# Nanobody design against a Solirubrobacter DUF4878 protein

The target is a DUF4878 domain-containing protein from Solirubrobacter, possibly a single domain of it.

Target sequence: MRRAFLAAPVIALLVSGCGTAQEASDTQFKDTEQQQVAKVVDELSTAAARGNTEKICNDILASQLKTEIKNAGSDCVTEIDRVIKDASDYDLDVTDVKVTGTSATAKVQQGDDTKNIATFSFIKEKGAWRASALGGA

Starting nanobody, numbered sequentially along the chain: QVQLVESGGGLVQAEGSLRLSCLVSGDFLSFLPMGWYRQAPGKQREFVARIGAFGKTDYADSVRGRFTISKDNSKKTLYLQMGSLQPEDTAVYYCRLEAYGVYWGQGTQVTVSS

The predicted pose of the binder on its target:
């Protein structure tokens, strides 16, 4: 058995404290891209529950959706505020993720009714996953 | 400027099935609530089914368990799968989109014969 003498790498091993959070993520999805997509849904759920429309518009929605809202004659914050108020249930649980290159889909359950499962679509923009469509079949 | 075009209506025997489609042209936003309404002769337009922004579905009691609403965002199309059709389901069916206003299609006729 070879002893690793790791005085400087010990700080890198303290990154293992963050590994506990990664282990929790790994129990649901093992692929890094799948985990990142699932996190976008979790952030959407949290931001919607808090009424944080700016977080959704700036950090969660794909740029094409924001452009489409603008072209439709609205602004993102106003339109997303309406969507949040209409939805009324912000518990979003990811049950499956499929990643294909820079595109992805997720199966998302809304609330505790297992029959309310929809497909959300995602695109990777500048290294970050963004929601490009919600509420599909 | 959104246009909704319904299709898939027709004449069908009782206990039969139809699938209605609603194609959205123009500025489609995948997170907007959509639904189906119907109007039978001599009656007011009534709610049939709705799909919300995150995909939750709701149905009128008269169609629950027989009809299924769904949405394909890539095709900009809303569907209504209608099964176990009865003469009482005879109506003009309208697609509805909830945006900064309300948009309606022109309707598609469904006739269920006994």
């Amino acid at each position: 058995m070879r002893r690793a003498f790791l005085a400087a790498p010990v700080i890198a091993l303290l990154v293992s404290g963050c590994g506990t959070a990664q282990e929790a993520s790994d129990t649901q999805f093992k692929d890094t891209e799948q985990q990142q997509v699932a996190k976008v849904v979790d952030e959407l759920s949290t931001a919607a529950a808090r009424g944080n429309t700016e977080k959704i518009c700036n950090d969660i929605l794909a740029s094409q959706l924001k452009t489409e809202i603008k072209n439709a004659g609205s602004d993102c914050v106003t339109e997303i505020d309406r969507v949040i108020k209409d939805a009324s249930d912000y518990d979003l649980d990811v049950t499956d993720v499929k990643v294909t290159g820079t595109s992805a889909t997720a199966k998302v359950q809304q609330g505790d009714d297992t029959k309310n499962i929809a497909t959300f679509s995602f695109i990777k923009e500048k290294g970050a996953w963004r929601a490009s469509a919600l509420g599909g079949a | 400027q959104v246009q909704l075009v319904e299709s898939g209506g027709g004449l069908v025997q009782a206990e039969g099935s139809l699938r209605l489609s609603c194609l959205v042209s123009g500025d489609f936003l995948s997170f907007l609530p959509m639904g189906w309404y119907r109007q039978a002769p001599g009656k007011q337009r009534e709610f049939v089914a709705r799909i919300g922004a995150f995909g939750k579905t709701d149905y009128a009691d008269s169609v629950r368990g027989r009809f299924t609403i769904s949405k394909d965002n890539s095709k900009k199309t809303l569907y209504l799968q209608m099964g176990s059709l009865q003469p009482e389901d005879t109506a003009v069916y309208y697609c509805r989109l909830e945006a900064y206003g309300v948009y309606w299609g022109q309707g598609t006729q469904v006739t269920v014969s006994s």

All structures and outcomes here are computed predictions, and none comes from an experiment.

Trial 1. The first swap is G to R at position 55, in the binder's CDR2, where the glycine only grazes the target's Q110, A118 and G135. The predicted effect is strongly negative, and the starting design remains the parent sequence. The model cannot place the variant on the target with confidence. Arginine may be too large for this spot, or the loop may need a backbone shape that glycine allows.

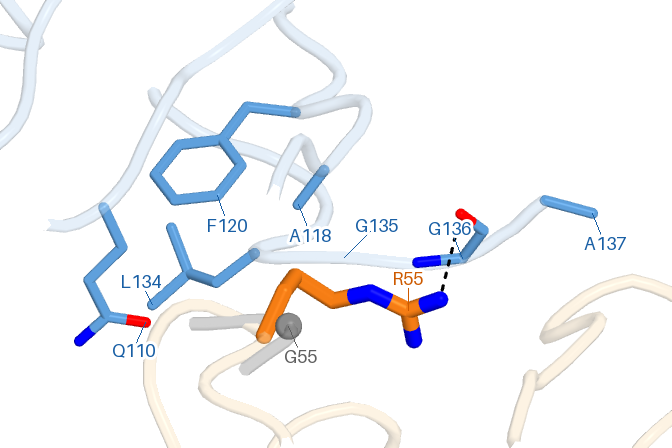
G55R near target residues Q110, A118 and G135, with the old side chain gray, the new one orange and the target's residues blue. Dashes in these pictures mark polar contacts in a single prediction; the text follows the consensus of the predictions, so the two can differ.

Trial 2. In CDR1, the swap is L to Y at position 32. The leucine makes only faint contact with the target's E79. The variant comes out ahead in the prediction and becomes the parent sequence. The tyrosine lightly brushes the target's A72 and E79, which does little to explain the gain, though a ring with a polar tip may suit an acidic neighbor better than leucine does.

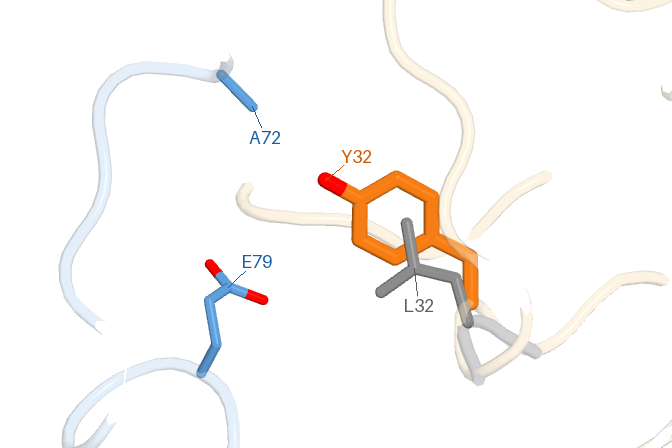
L32Y with target residues A72 and E79.

Trial 3. Next is F to S at position 28, a CDR1 residue with no lasting hold on the target. The serine version outperforms in silico and is carried forward. S28 only skims the target's E68, but the loop's contacts shift around it. The binder's D27 and L29 leave the target's A72, E68 and I69, while its S30 gains a backbone-to-backbone hydrogen bond with L134, its F31 reaches I80, and its Y32 hydrogen-bonds to E79. Removing the ring probably lets CDR1 settle into a better position.

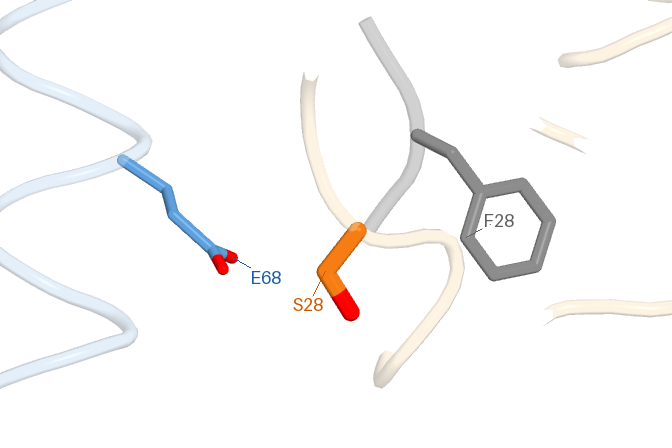
F28S with target residue E68.

Trial 4. The swap is P to K at position 33, where the CDR1 proline sits at the edge of contact with the target's D86. By the model, this variant is much less likely to bind, and it is dropped. The lysine lies against D86 and forms a salt bridge, but the binder's R50 loses its own bridge to that residue. The binder's S30 and Y32 also lose contacts with the target's L134 and V83. The new charge pair seems merely to replace an old one, at the cost of a proline that may brace the loop.

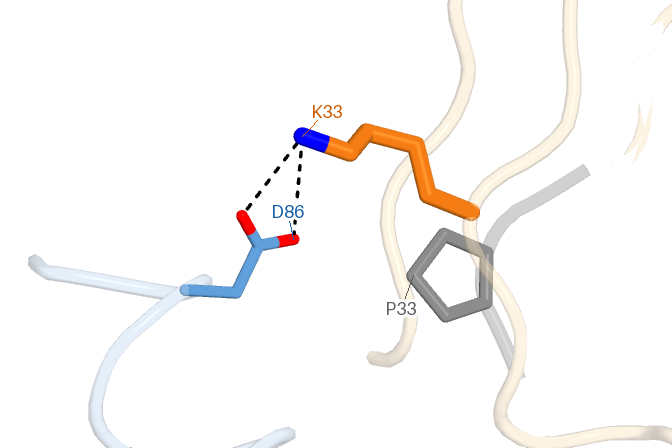
P33K with target residue D86.

Trial 5. In CDR3, the swap is E to R at position 98. The glutamate has a backbone hydrogen bond to the target's R82 and lies near the similarly charged D86. The predicted effect is negative, so the parent sequence stays. The arginine loses that bond and brings its positive charge close to R82. New backbone bonds from the binder's S28 and K56 to the target's E68 and Q110 do not compensate. Reversing the charge apparently trades one repulsion for another.

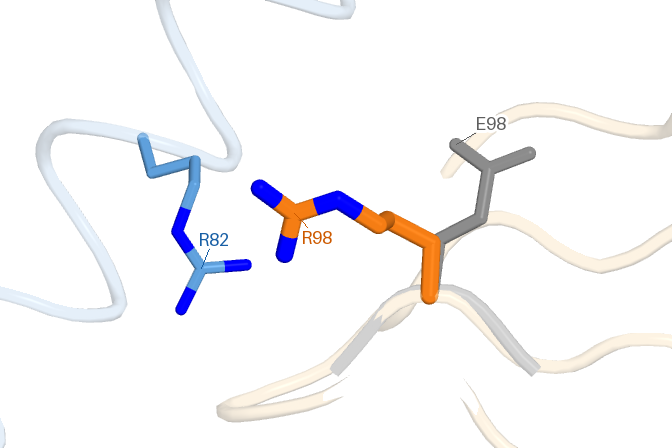
E98R with target residue R82.

Trial 6. One residue along, the swap is A to E at position 99, whose backbone also hydrogen-bonds to the target's R82. This design falls far behind in the prediction and is set aside. The glutamate hardly reaches R82 and forms no salt bridge, and the backbone bond is gone, although the binder's K56 gains one to the target's Q110. A small side chain may be what lets this stretch of CDR3 approach closely.

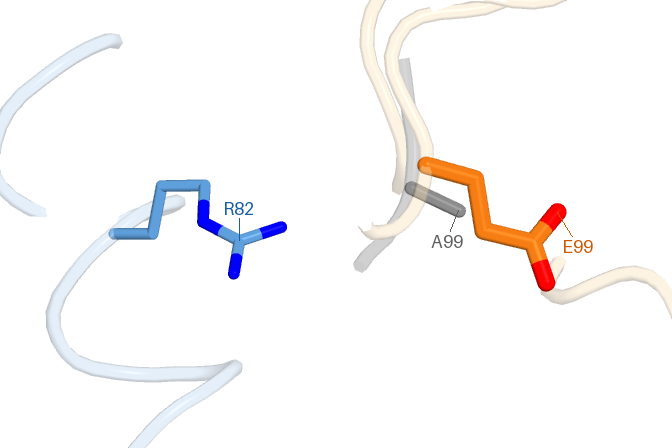
A99E with target residue R82.

Trial 7. The swap is A to Y at position 53 in CDR2. The alanine is in light contact with the target's V83, L134 and G135. The variant underperforms badly in silico and is not kept. The tyrosine rests on V83 and hydrogen-bonds to the target's R82, and the binder adds contacts with E68 and Q110. However, the binder's S30 comes away from the target's A133 and L134, and its Y32 from V83. The large ring probably pushes CDR1 out of place.

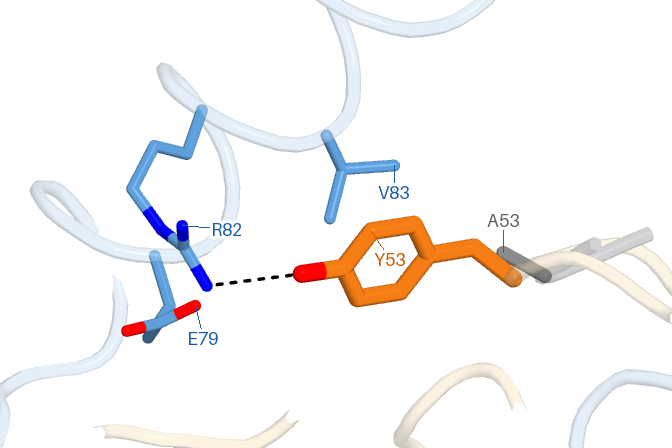
A53Y with target residues E79, R82 and V83.

Trial 8. Back in CDR1, the swap is S to T at position 28, where the serine just grazes the target's E68. The prediction is essentially unchanged, and the parent sequence keeps serine. The binder's T28 and D27 each gain a backbone hydrogen bond to E68, without evident benefit. A second small, polar residue seems to serve about as well as the first.

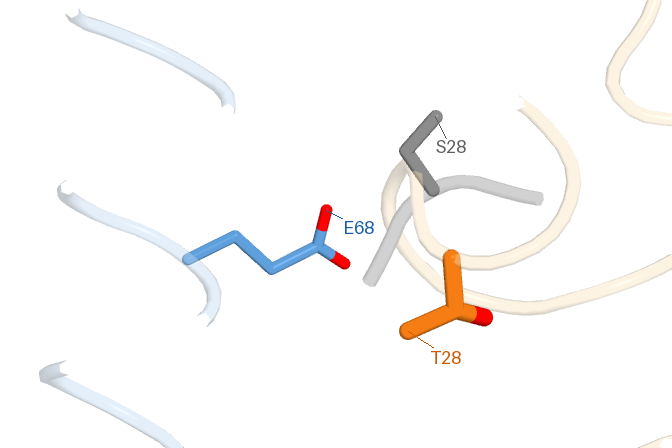
S28T with target residue E68.

Trial 9. Two swaps come together: F to G at position 31 in CDR1 and I to R at position 51 in CDR2. The phenylalanine nestles among the target's L65, I69, I80, V83 and L134, while the isoleucine has only marginal contact with G135. The pair is far less likely to bind, by the model, and is discarded. No reliable bound structure emerges. Emptying a hydrophobic pocket is a plausible cause, but the arginine could also disturb the nanobody's fold, and the two effects cannot be separated.

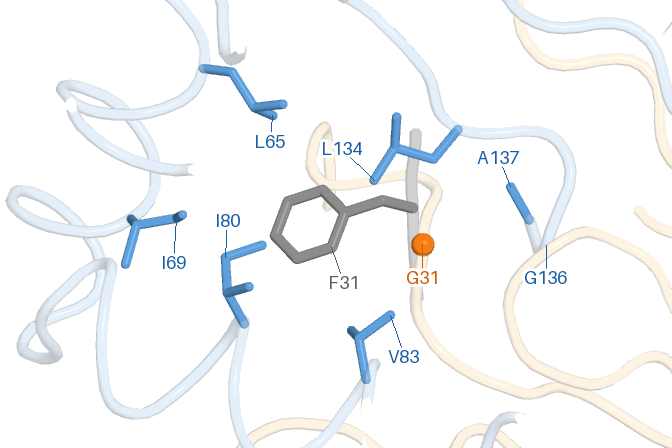
F31G with target residues L65, I69, I80, V83 and L134.

Trial 10. The swap is A to I at position 53, again replacing the alanine that brushes the target's V83, L134 and G135. The predicted effect is neutral, and alanine is retained. The isoleucine fits against V83 and L134. The binder's P33 also reaches V83 and its F54 reaches the target's L44 and I84, while its A99 loses the backbone bond to R82. These changes may cancel out. The site appears to have room for a medium aliphatic side chain, though not for tyrosine.

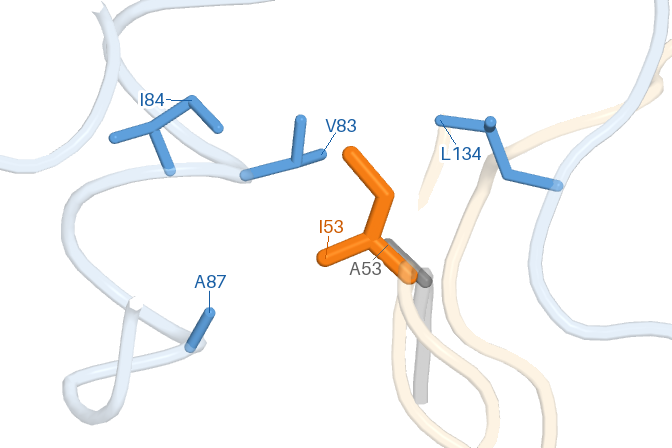
A53I with target residues V83, I84, A87 and L134.

Trial 11. Here the swap is S to Y at position 28, replacing the serine at the fringe of the target's E68. It comes out behind in the prediction, leaving the parent sequence as it is. The tyrosine finds no steady partner, and the contact changes of trial 3 reverse. The binder's D27 and L29 return to the target helix, while its S30, F31 and Y32 lose what they had gained with L134, I80 and E79. Both aromatic residues thus appear to hold CDR1 in the less favorable arrangement.

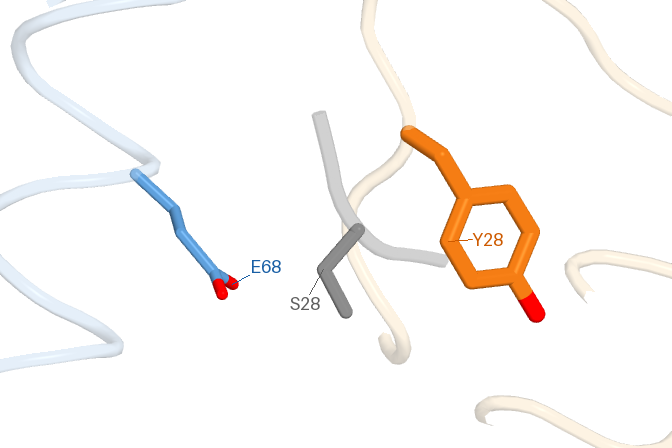
S28Y with target residue E68.

Trial 12. The swap is Y to M at position 32. In the parent sequence, this tyrosine lies against the target's E79 and V83 and hydrogen-bonds to E79. The methionine version underperforms in silico and is dropped. It keeps only the packing against E79. The binder's Y100 gains contact with the target's I69, but its A99 loses the bond to R82. Since leucine also trails tyrosine, the ring and its hydroxyl probably supply something that nonpolar chains cannot.

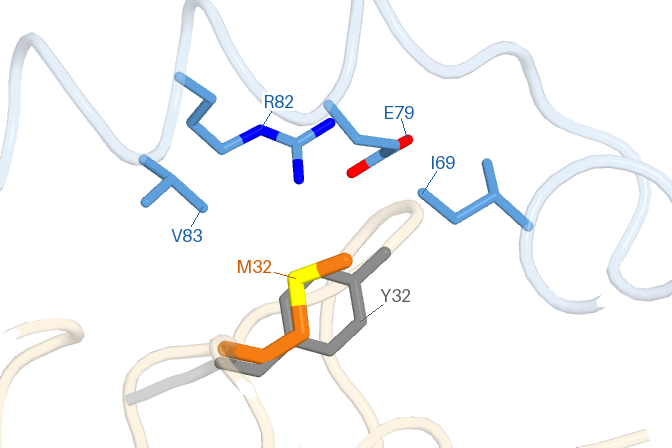
Y32M with target residues I69, E79, R82 and V83.

Trial 13. In CDR3, the swap is Y to D at position 100. The tyrosine covers the target's A72 and E79 and has a backbone hydrogen bond to E79. The predicted effect is sharply negative, so tyrosine stays. The aspartate merely grazes the target's R82. The binder's S30 loses its bond to L134, and its F31 slips from I80 and L134. A short acid probably cannot fill the ring's place, and may be repelled by E79.

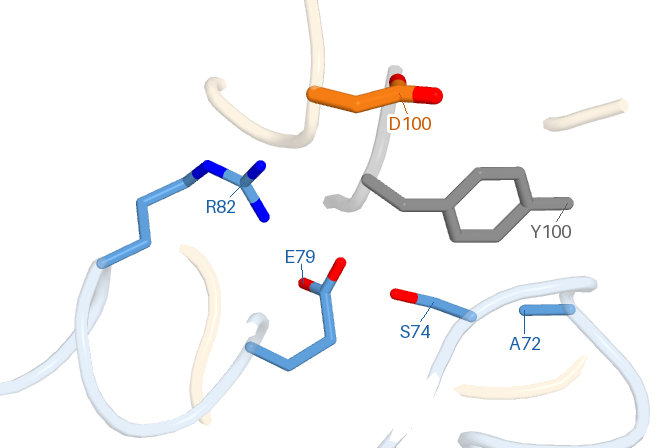
Y100D with target residues A72, S74, E79 and R82.

Trial 14. The swap is S to T at position 30 in CDR1. The serine sits against the target's A133 and shares a backbone-to-backbone hydrogen bond with L134. The two designs come out level in the prediction, and the parent sequence is unchanged. Threonine preserves both contacts and adds a hydrogen bond to the backbone of the target's S132, while the binder's S28 gains one to E68. Such bonds may add little when they replace bonds to water.

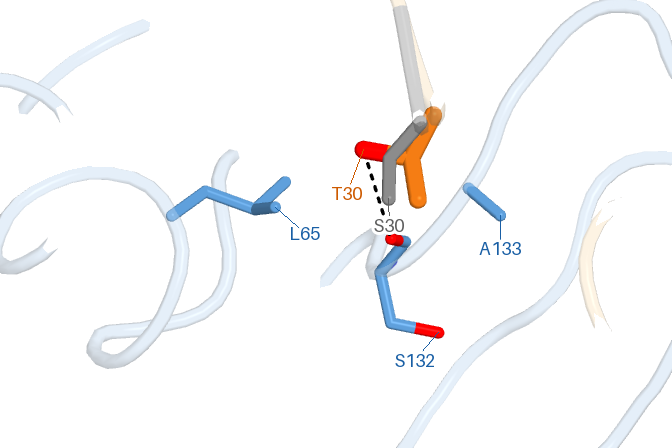
S30T with target residues L65, S132 and A133.

Trial 15. This trial combines S to G at position 28 with Y to L at position 100. The serine lightly touches the target's E68, and the tyrosine rests on A72 and E79, with a backbone bond to the latter. The model rates the combination less likely to bind, and neither swap is kept. The glycine still skims E68. The leucine lies against the target's A72, S74 and E79 but lacks the backbone bond. That loss or a floppier CDR1 could be responsible, and neither swap is tested alone.

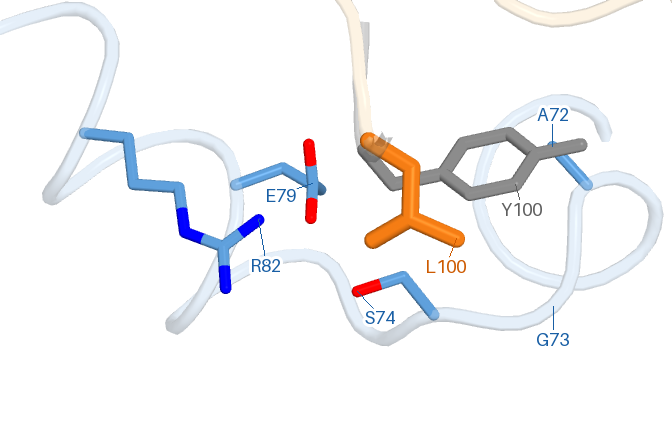
Y100L with target residues A72, S74, E79 and R82.

Trial 16. The swap is D to N at position 27, where the CDR1 aspartate has slight contact with the target's E68 and A72. The variant performs about equally in silico, and aspartate remains. The asparagine only brushes E68. The binder's S28 gains hydrogen bonds to E68 and its Y100 reaches the target's I69, while its A99 loses the bond to R82. Any repulsion between the binder's D27 and the target's E68 seems to matter little.

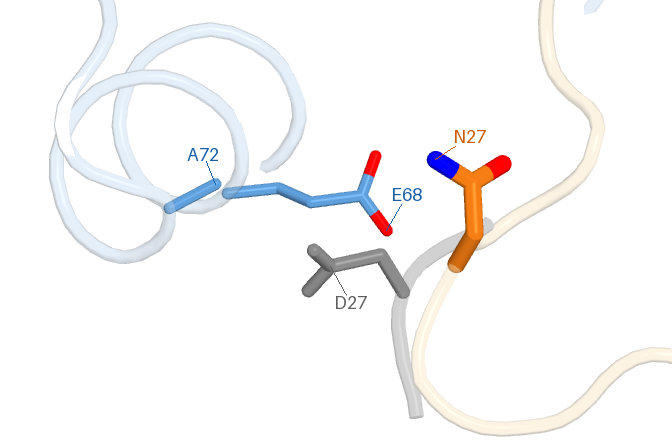
D27N with target residues E68 and A72.

Trial 17. Two neighbors in CDR1 change: L to S at position 29 and S to A at position 30. The leucine has no consistent target contact, while the serine rests on the target's A133 and bonds to L134 through the backbone. The predicted effect is positive, and both swaps enter the parent sequence. S29 remains clear of the target. A30 keeps the serine's contacts and adds the target's L65, which the binder's D27 now reaches too. Closer nonpolar packing, the removal of an idle leucine, or both could account for the gain.

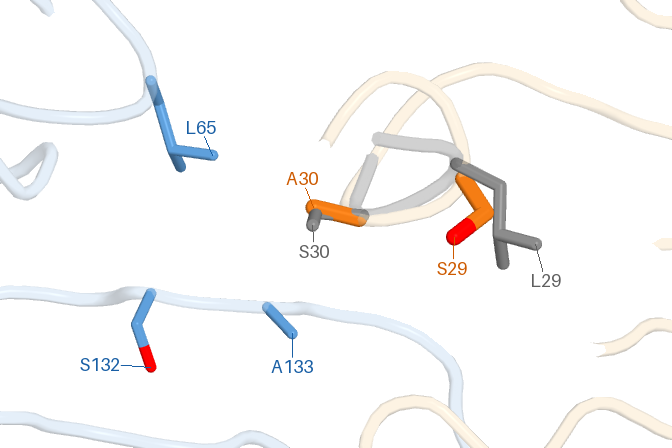
S30A and L29S with target residues L65, S132 and A133.

The best design overall is that of trial 17, which carries F28S, L29S, S30A and L32Y, all in CDR1. It comes out far ahead of the starting design in the prediction, with a confidently modelled interface.

Final sequence: QVQLVESGGGLVQAEGSLRLSCLVSGDSSAFYPMGWYRQAPGKQREFVARIGAFGKTDYADSVRGRFTISKDNSKKTLYLQMGSLQPEDTAVYYCRLEAYGVYWGQGTQVTVSS

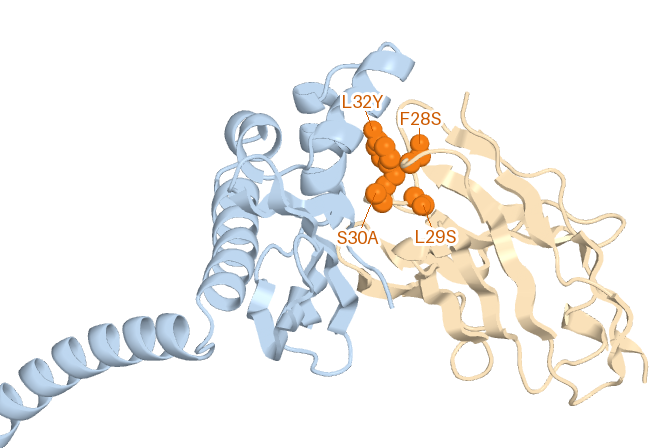
The whole final complex, with the target pale blue, the binder pale orange and the side chains that differ from the start as orange spheres.

The predictions favor a binder that covers the hydrophobic surface between the target's helices and its C-terminal segment with aromatic side chains. The binder's F31 sits among the target's L65, I69, I80, V83 and L134, and its F54 against A87, L92, Q110, F120 and L134. Both are central in the model, though neither is swapped alone. Tyrosine is favored at binder position 32, where it hydrogen-bonds to the target's E79, and at 100, where it covers A72, S74 and E79.

Around these rings, the model prefers small residues: serine or threonine at binder position 28, serine with alanine at 29 and 30, glycine at 55 and alanine at 99. Position 53 accepts alanine or isoleucine. Much of the polar contact involves backbone atoms, with the binder's A30, A53, K71 and N73 holding the target between L134 and A137, and its E98 and A99 holding R82. The binder's R50 supplies the salt bridge to the target's D86.

The predictions argue against aromatic residues at binder position 28, tyrosine at 53, and replacing P33 with lysine. They also disfavor the charges tried at 55, 98, 99 and 100, even where an oppositely charged target residue is nearby. Extra hydrogen bonds alone bring little predicted benefit, and the favored designs keep CDR1 seated against both the target's helices and its L134.